Tuning a nanobody against a putative adenylate kinase

Our target is a putative adenylate kinase from a Candidatus Bathyarchaeota archaeon: MHGVLKLRVIVITGTPGVGKTTISKALATKLRALYLSVGDLVKTENLILGVDVERQTLIADLKKLRERINSIIFSSSQDVIVDGHYASDVTSRNLVSYAFVLRRDPDDLKIKLKEKGFKELKILENVTSELLDVCLIDTVNNYGTELVNEIDVSFMTIDGVINEILTILKGKKTVKVENVDWLSKLEKNGRLGKLLNQIGKL

Our starting nanobody, numbered sequentially like the target, is: QVQLQESGGGLVQAGGSLRLSCAASAAIFSIYAVGWYRQAPGKERAAAAAAGPPPRVRAADSVKGRFTISRDNAKNTVYLQMNSLKPEDTAVYYCAAIYRAIGFSLYWGQGTQVTVSS

The predicted pose of the binder on its target:
Amino acid sequence: MHGVLKLRVIVITGTPGVGKTTISKALATKLRALYLSVGDLVKTENLILGVDVERQTLIADLKKLRERINSIIFSSSQDVIVDGHYASDVTSRNLVSYAFVLRRDPDDLKIKLKEKGFKELKILENVTSELLDVCLIDTVNNYGTELVNEIDVSFMTIDGVINEILTILKGKKTVKVENVDWLSKLEKNGRLGKLLNQIGKL
Amino acid sequence: QVQLQESGGGLVQAGGSLRLSCAASAAIFSIYAVGWYRQAPGKERAAAAAAGPPPRVRAADSVKGRFTISRDNAKNTVYLQMNSLKPEDTAVYYCAAIYRAIGFSLYWGQGTQVTVSS
Repeated sequence: MHGVLKLRVIVITGTPGVGKTTISKALATKLRALYLSVGDLVKTENLILGVDVERQTLIADLKKLRERINSIIFSSSQDVIVDGHYASDVTSRNLVSYAFVLRRDPDDLKIKLKEKGFKELKILENVTSELLDVCLIDTVNNYGTELVNEIDVSFMTIDGVINEILTILKGKKTVKVENVDWLSKLEKNGRLGKLLNQIGKL
Repeated sequence: QVQLQESGGGLVQAGGSLRLSCAASAAIFSIYAVGWYRQAPGKERAAAAAAGPPPRVRAADSVKGRFTISRDNAKNTVYLQMNSLKPEDTAVYYCAAIYRAIGFSLYWGQGTQVTVSS
């Protein structure tokens, strides 16, 4: 009987292209945890409220999605890893043990998205979101700073990121929110103006 | 739906000041006002200022020290305070925002005209 310990719910979030899915799946294997993709759940269970015609995008039914995620968590006999760029909007704070916001240097993010075949418009939209801390802001607003661990994954290996997360889960390290400021970094490196001009051409 | 509503533009004498506002009305989506861009006649749209969470704000070099950007996250509103205005600041000023649904989308306001007379 090894299931007496309180099961953990771990949120992994970040801008598309930071590597959250790769990290989440590898972490789930290592912890023998249930892997849950918010995006896949919406698609496979048709949790769609409607379509934003002007922006040609699907609108997730967040209420039903929250209810579904709560149900999966309550019925799970394993730790649960919730992967999604809006995972904090649909995973109730009182259920979450740890939240990780993966960050990636916007120039590195641009390269990674190009390698994955994203179109230029989508690349720059995701890069803009990362530049302006959107996933971090959202996650901190939902969970508070004490629950959130911000990890800059730029130039780290997958194994390196996994080991950092495992160290935090074991209580051996605490990572502060707000240790990543892309606007300042890119300004000091002389890269901010060029990036902002590329965004402006959209 | 979600709309970006710019206000505060107009005609002003050189050396004067204006304050632009950009409010995003969001119903069931998160929208994050990004900052301000401007487009002078015959020019490409260029960044005027960008904002992350406070105090993470950056003004473009051409307006540094004269323009100050700020954000009110509770109102989902971004402001651009423009001081010591010059005729070369004459442009249409656009608010930009990131709209989050299942993905991220960049959304532009309709623009507000700022005209600085000599």

Every structure here, and every rise or fall in binding, is a computational estimate rather than a measurement.

Swapped into the starting design, p.Arg58Phe/p.Phe104Leu/p.Ser105Gly impairs predicted binding. Look at Phe104, in the nanobody's CDR3 loop. Its ring nestles among the target's Thr15, Pro16, His85, Ser129, Val134 and Cys135, and of these, leucine packs only against His85. In CDR2, Phe58 gives up arginine's polar links to the target's Ser184 and Glu187, while position 105 hardly makes contact either way. I suspect the emptied pocket, though we cannot separate the swaps.

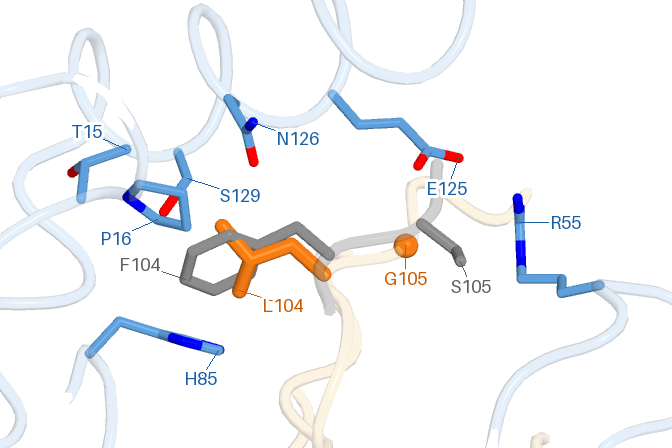
Swaps p.Phe104Leu/p.Ser105Gly near the target's Pro16, Arg55 and His85, with old side chains gray, new ones orange and target residues blue. Throughout, dashed lines are the polar contacts of just the one model drawn; some don't hold up in repeat predictions, and the text doesn't count them.

Next, p.Ile98Val/p.Ser105Thr/p.Leu106Arg greatly weakens predicted binding. All three sit in CDR3. The shorter Val98 leaves the target's Thr128 for Val134, and Thr105 meets its Arg55. Arg106 gains hydrogen bonds to the target backbone but loses leucine's packing against Leu202. The nanobody's Val34 also lets go of the target's Thr128 and Leu132, so the new bonds may be poor payment for looser packing.

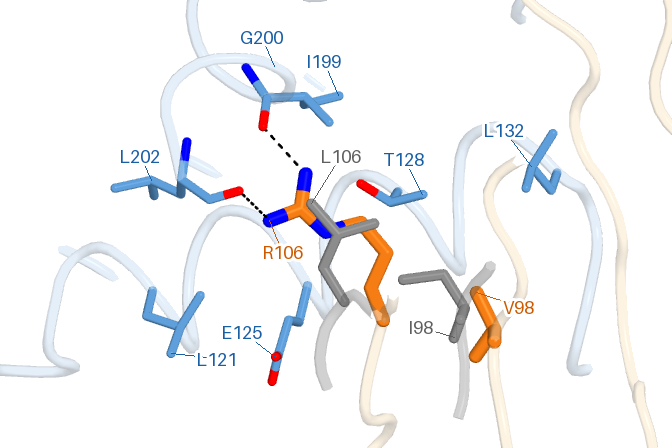
Swaps p.Ile98Val/p.Leu106Arg beside the target's Glu125, Thr128 and Leu202.

The way I read the prediction, p.Arg58Lys/p.Ala101Val/p.Tyr107Phe is a loss for binding. Lys58 reproduces arginine's contacts, including the salt bridge to the target's Glu187, although the nanobody's Lys64 loses its own bridge there. In CDR3, Val101 picks up the target's Ile59, and Phe107 drops tyrosine's contact with Arg55. These small exchanges offer no clear explanation.

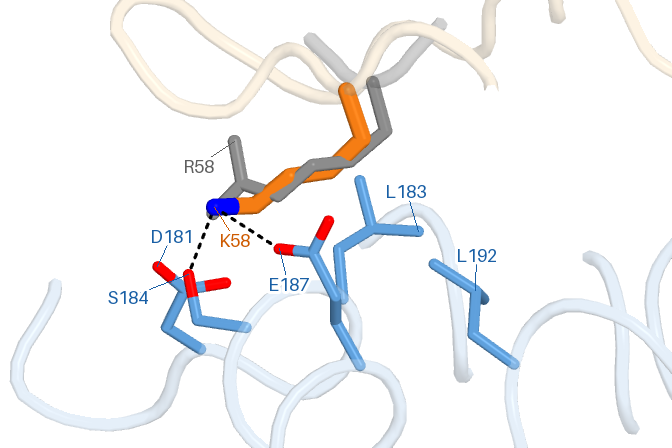
Swap p.Arg58Lys facing the target's Leu183, Ser184 and Glu187.

According to the prediction, the p.Phe29Asp/p.Ile98Leu/p.Leu106Asp variant binds far worse than the best design so far. It cannot be placed reliably on the target, so we have no new contacts to read. Phe29, in CDR1, has no stable partner to begin with. Leu106, however, lies against the target's Glu125 and Leu202, where aspartate could bring both charge repulsion and a loss of hydrophobic contact.

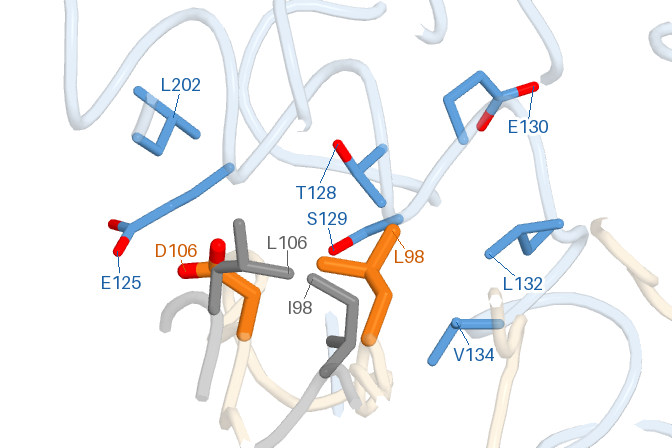
Swaps p.Ile98Leu/p.Leu106Asp near the target's Glu125, Thr128 and Leu202, with the variant laid onto the earlier design's pose.

Taken as a set, p.Phe104Ile/p.Ser105Thr/p.Leu106Val appears to disfavor binding in the model. Val106 keeps its packing partners, and Thr105 again meets the target's Arg55. Ile104, though, no longer reaches the target's Thr15, Pro16, Val134 or Cys135. A branched side chain is just as hydrophobic as a ring, but seems to be the wrong shape here.

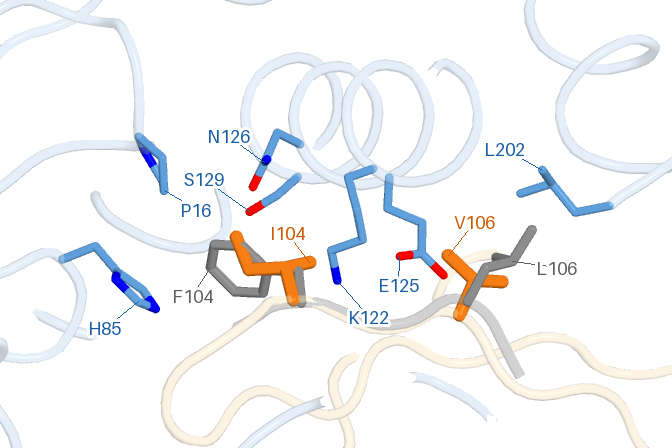
Swaps p.Phe104Ile/p.Leu106Val near the target's His85, Glu125 and Ser129.

In the p.Arg100Val/p.Gly103Leu/p.Tyr107Asn variant, predicted recognition of the target is much poorer. Again there is no trustworthy pose. These CDR3 swaps remove the arginine that pairs with the target's Asp89 and Asp138, and the tyrosine that rests on its Arg55. They also put bulk where glycine grazes the target's His85, possibly crowding the loop. Any of these could matter.

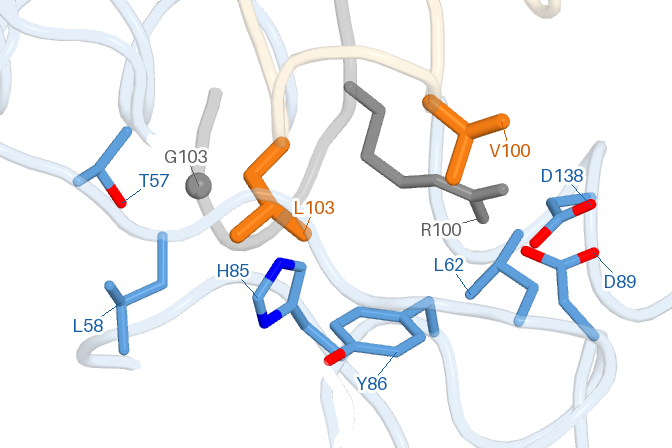
Swaps p.Arg100Val/p.Gly103Leu near the target's His85, Asp89 and Asp138.

Introduced into the best design so far, p.Tyr32Leu/p.Gly52Val/p.Tyr107Arg impairs computed binding. Tyr32, in CDR1, covers Val134, Ile137 and Asp138 on a target helix and hydrogen-bonds to that aspartate. Leucine keeps only Val134. In CDR2, Val52 gains contact with the target's Ile137, but Arg107 brings a positive charge close to its Arg55. Lost coverage and repulsion are both plausible costs.

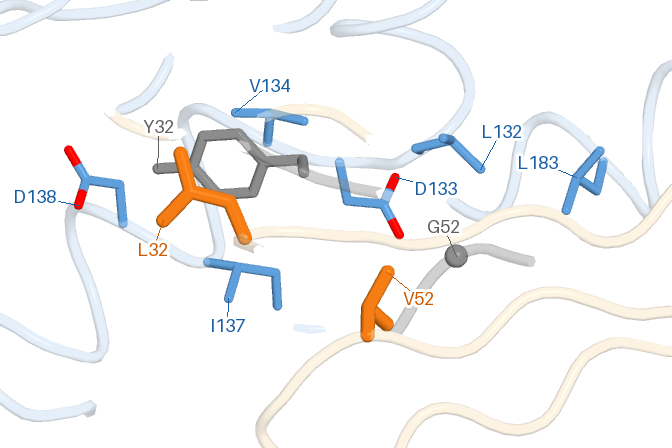
Swaps p.Tyr32Leu/p.Gly52Val beside the target's Val134, Ile137 and Asp138.

At the same positions, p.Tyr32Asp/p.Gly52Asn/p.Tyr107Ser weakens predicted binding. Asp32 puts a negative charge beside the target's Asp138, and Ser107 finds no lasting partner. Asn52 hydrogen-bonds to the backbone of the target's Leu132, yet the nanobody's Val34 loses its packing on that residue, as it does in the Val52 variant. Perhaps a side chain at 52 disturbs its neighbors.

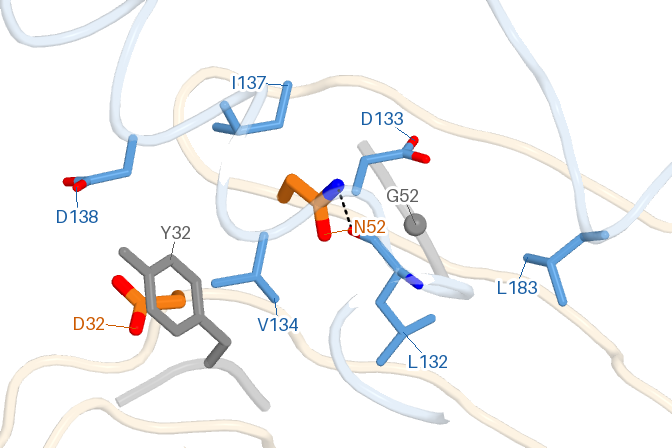
Swaps p.Tyr32Asp/p.Gly52Asn beside the target's Leu132, Ile137 and Asp138.

As I see the prediction, p.Ile98Ser is a loss for binding, and here we have just one swap to interpret. Isoleucine rests on the target's Thr128, whereas serine only brushes Val134. The nanobody's Tyr32 and Val34 lose packing too. I infer that hydrophobic bulk at 98 supports a whole patch, which a small polar group cannot do.

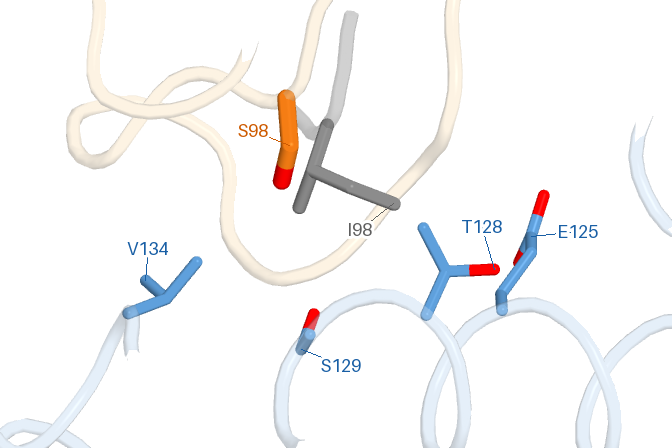
Swap p.Ile98Ser near the target's Thr128 and Val134.

The prediction has the p.Arg56Glu/p.Tyr99Phe/p.Phe104Tyr variant binding worse than the best design so far. Arg56, in CDR2, forms salt bridges with Asp133 and Asp181 in target loops. Glutamate loses them and faces Asp133 with a like charge, a likely penalty. Position 99 makes little contact either way. Tyr104 keeps much of its pocket but loses the target's Thr15 and Pro16, and the nanobody shifts position.

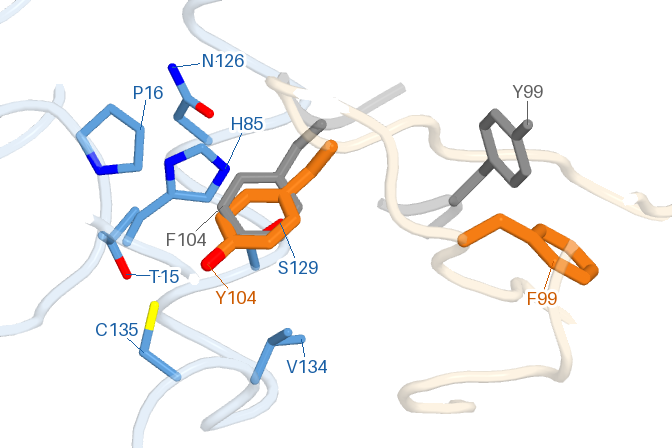
Swaps p.Tyr99Phe/p.Phe104Tyr with the target's Thr15, Pro16, His85 and Val134.

Taken together, p.Arg56Tyr/p.Phe104Thr/p.Ser105Thr appears to disfavor binding strongly in the model. Tyr56 trades the salt bridges for packing on the target's Val140 and Val177. Thr104 abandons the ring's contacts for the target's Glu125 and Asn126, and Thr105 touches its Arg55. The pose moves again, perhaps because two anchors go at once.

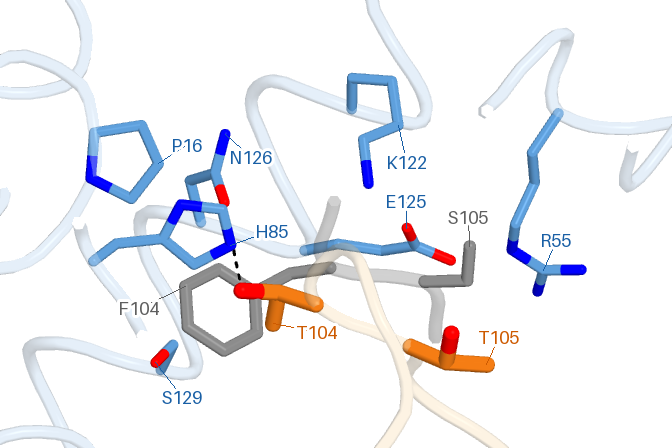
Swaps p.Phe104Thr/p.Ser105Thr near the target's Arg55, Glu125 and Asn126.

In the p.Ala101Val/p.Phe104Trp/p.Ser105Gln variant, modelled recognition is poorer. Val101 has no consistent partner, while Gln105 gains a hydrogen bond to the target's Asp52. Trp104 keeps only the target's Ser129 and Val134, and loses the backbone hydrogen bond to its Lys122. So a bigger ring makes less contact, which suggests a pocket sized for phenylalanine.

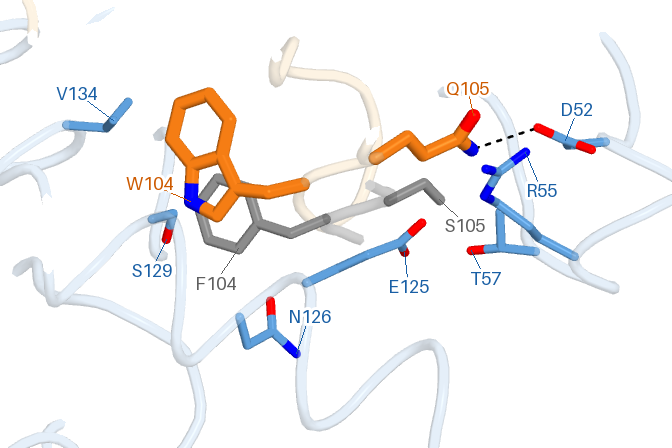
Swaps p.Phe104Trp/p.Ser105Gln near the target's Asp52, Ser129 and Val134.

Swapped into the best design so far, p.Pro53Ile/p.Arg100Asn/p.Ile102Ala boosts predicted binding, and we carry all three forward. In CDR2, Ile53 keeps proline's contacts with the target's Asp133 and Ile137 and adds Leu136. It also makes a backbone hydrogen bond to Asp133, and unlike proline it has an amide hydrogen to offer. Asn100 replaces arginine's salt bridges with a hydrogen bond to the target's Asp138, and Ala102 touches its Ile59 in place of Leu58 and His85. Ile53 is my leading explanation, but it is not tested alone.

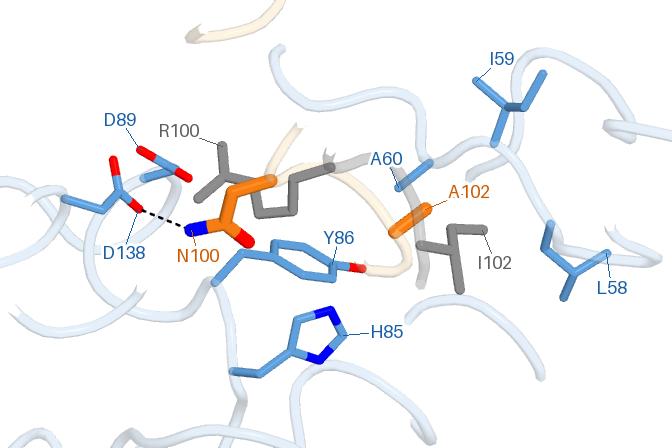
Swaps p.Arg100Asn/p.Ile102Ala near the target's Ile59, Asp89 and Asp138.

On that new background, p.Arg58His improves predicted binding, and we keep it. Histidine still packs against the target's Leu183 and Leu192, but gives up the hydrogen bond to Ser184 and the salt bridge to Glu187. The contacts alone do not explain the gain. A compact ring may cost less to settle there than a long, flexible, charged chain.

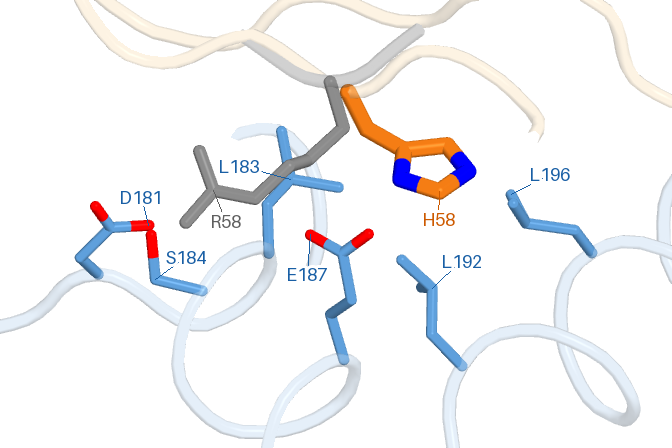
Swap p.Arg58His beside the target's Leu183, Glu187 and Leu192.

To my reading of the prediction, p.Gly52Asp/p.Ile53Gln/p.His58Ser is a large loss for binding. Gln53 loses isoleucine's packing and backbone hydrogen bond, and both it and the nanobody's Asp52 merely skim the target's Ile137. Ser58 keeps the target's Leu183 but not Leu192. Even the framework's Tyr37 loses contacts. This more polar CDR2 seems a poor match for the hydrophobic surface opposite.

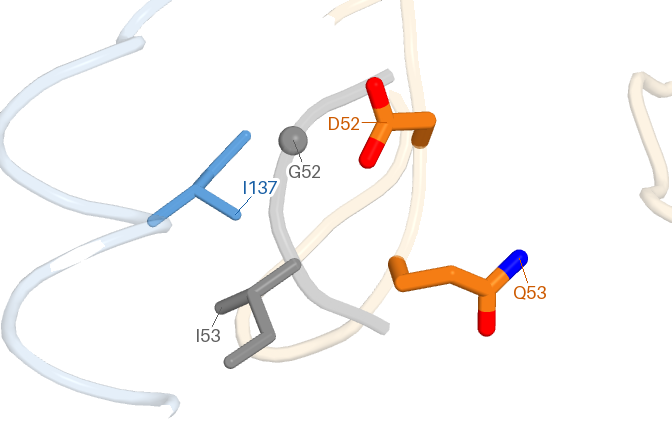
Swaps p.Gly52Asp/p.Ile53Gln near the target's Ile137, with the old binder laid onto the new pose.

According to the prediction, the p.Tyr32Phe/p.Val57Thr/p.Ala101Arg variant binds better than the best design so far, so these swaps stay. Phe32 covers the same target residues as tyrosine without the hydrogen bond to Asp138, suggesting that the ring is what counts. Thr57, like valine, only grazes the target's Leu183. Arg101 reaches its Leu62, and the nanobody's Phe29 now packs on the target's Leu49 and Ile59. That wider footprint may explain the gain, though no single swap can claim it.

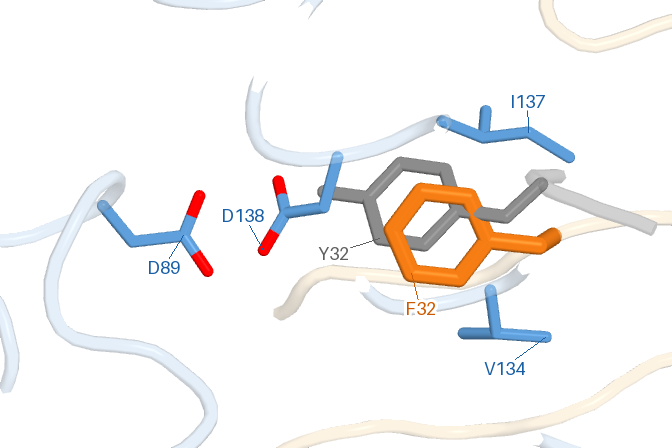
Swap p.Tyr32Phe against the target's Val134, Ile137 and Asp138.

Taken on its own, p.Gly52Ile appears to disfavor binding strongly in the model. Isoleucine packs against the target's Leu132 and Leu183, which glycine scarcely touches. But over in CDR1, Ile28 and Phe29 lose the target's Leu49, and Ser30 loses its hydrogen bond to the target's Asp89. I infer that filling this space changes how the nanobody sits, which fits the decline in every variant that replaces Gly52.

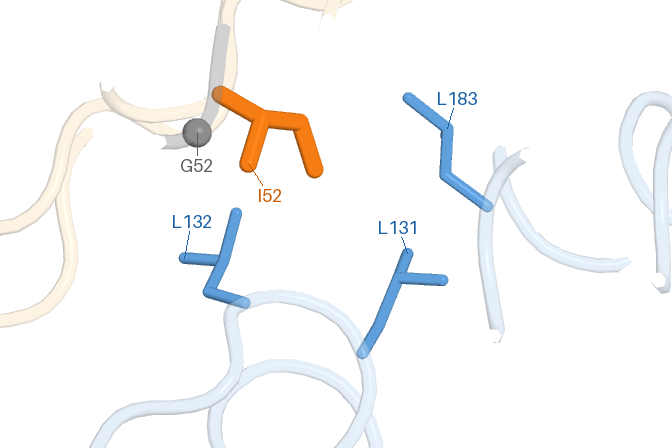
Swap p.Gly52Ile near the target's Leu132 and Leu183, with the old binder laid onto the new pose.

That leaves p.Tyr32Phe/p.Pro53Ile/p.Val57Thr/p.Arg58His/p.Arg100Asn/p.Ala101Arg/p.Ile102Ala as our best design overall, with a confidently modelled interface and far better predicted binding than the start.

Its sequence is: QVQLQESGGGLVQAGGSLRLSCAASAAIFSIFAVGWYRQAPGKERAAAAAAGIPPRTHAADSVKGRFTISRDNAKNTVYLQMNSLKPEDTAVYYCAAIYNRAGFSLYWGQGTQVTVSS

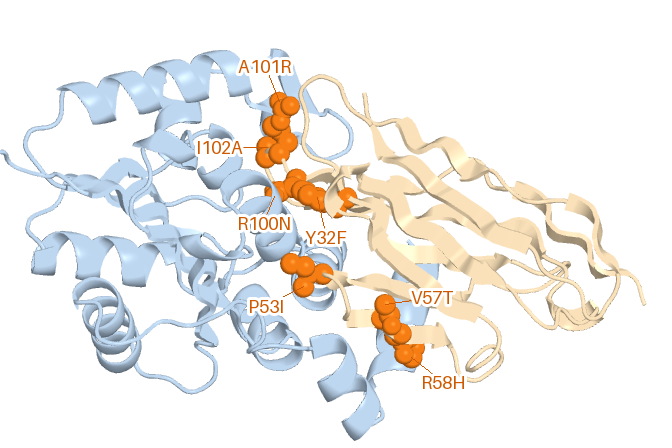
The whole final complex, with the target pale blue, the binder pale orange and side chains that differ from the start as orange spheres.

So what does this target want? The predictions favor well-fitted hydrophobic side chains along its surface from Thr128 to Asp138. On the nanobody, that means phenylalanine at 104, an aromatic ring at 32 and isoleucine at 53 and 98, with Leu106 against the target's Glu125 and Leu202. They favor arginine at 56, facing the target's Asp133, and histidine over arginine at 58, against its Leu183 and Leu192. Neutral asparagine serves at 100. The framework contributes too, with the untested Tyr37 and Trp108 holding the target's C-terminal stretch.

The predictions argue against a side chain at 52, a small polar residue at 98, reshaping the ring at 104, and acids at 32, 56 or 106, where the target is already acidic. The first two lessons rest on single swaps, and the others on combinations. Above all, they favor the fit of the whole interface over any one salt bridge or added contact.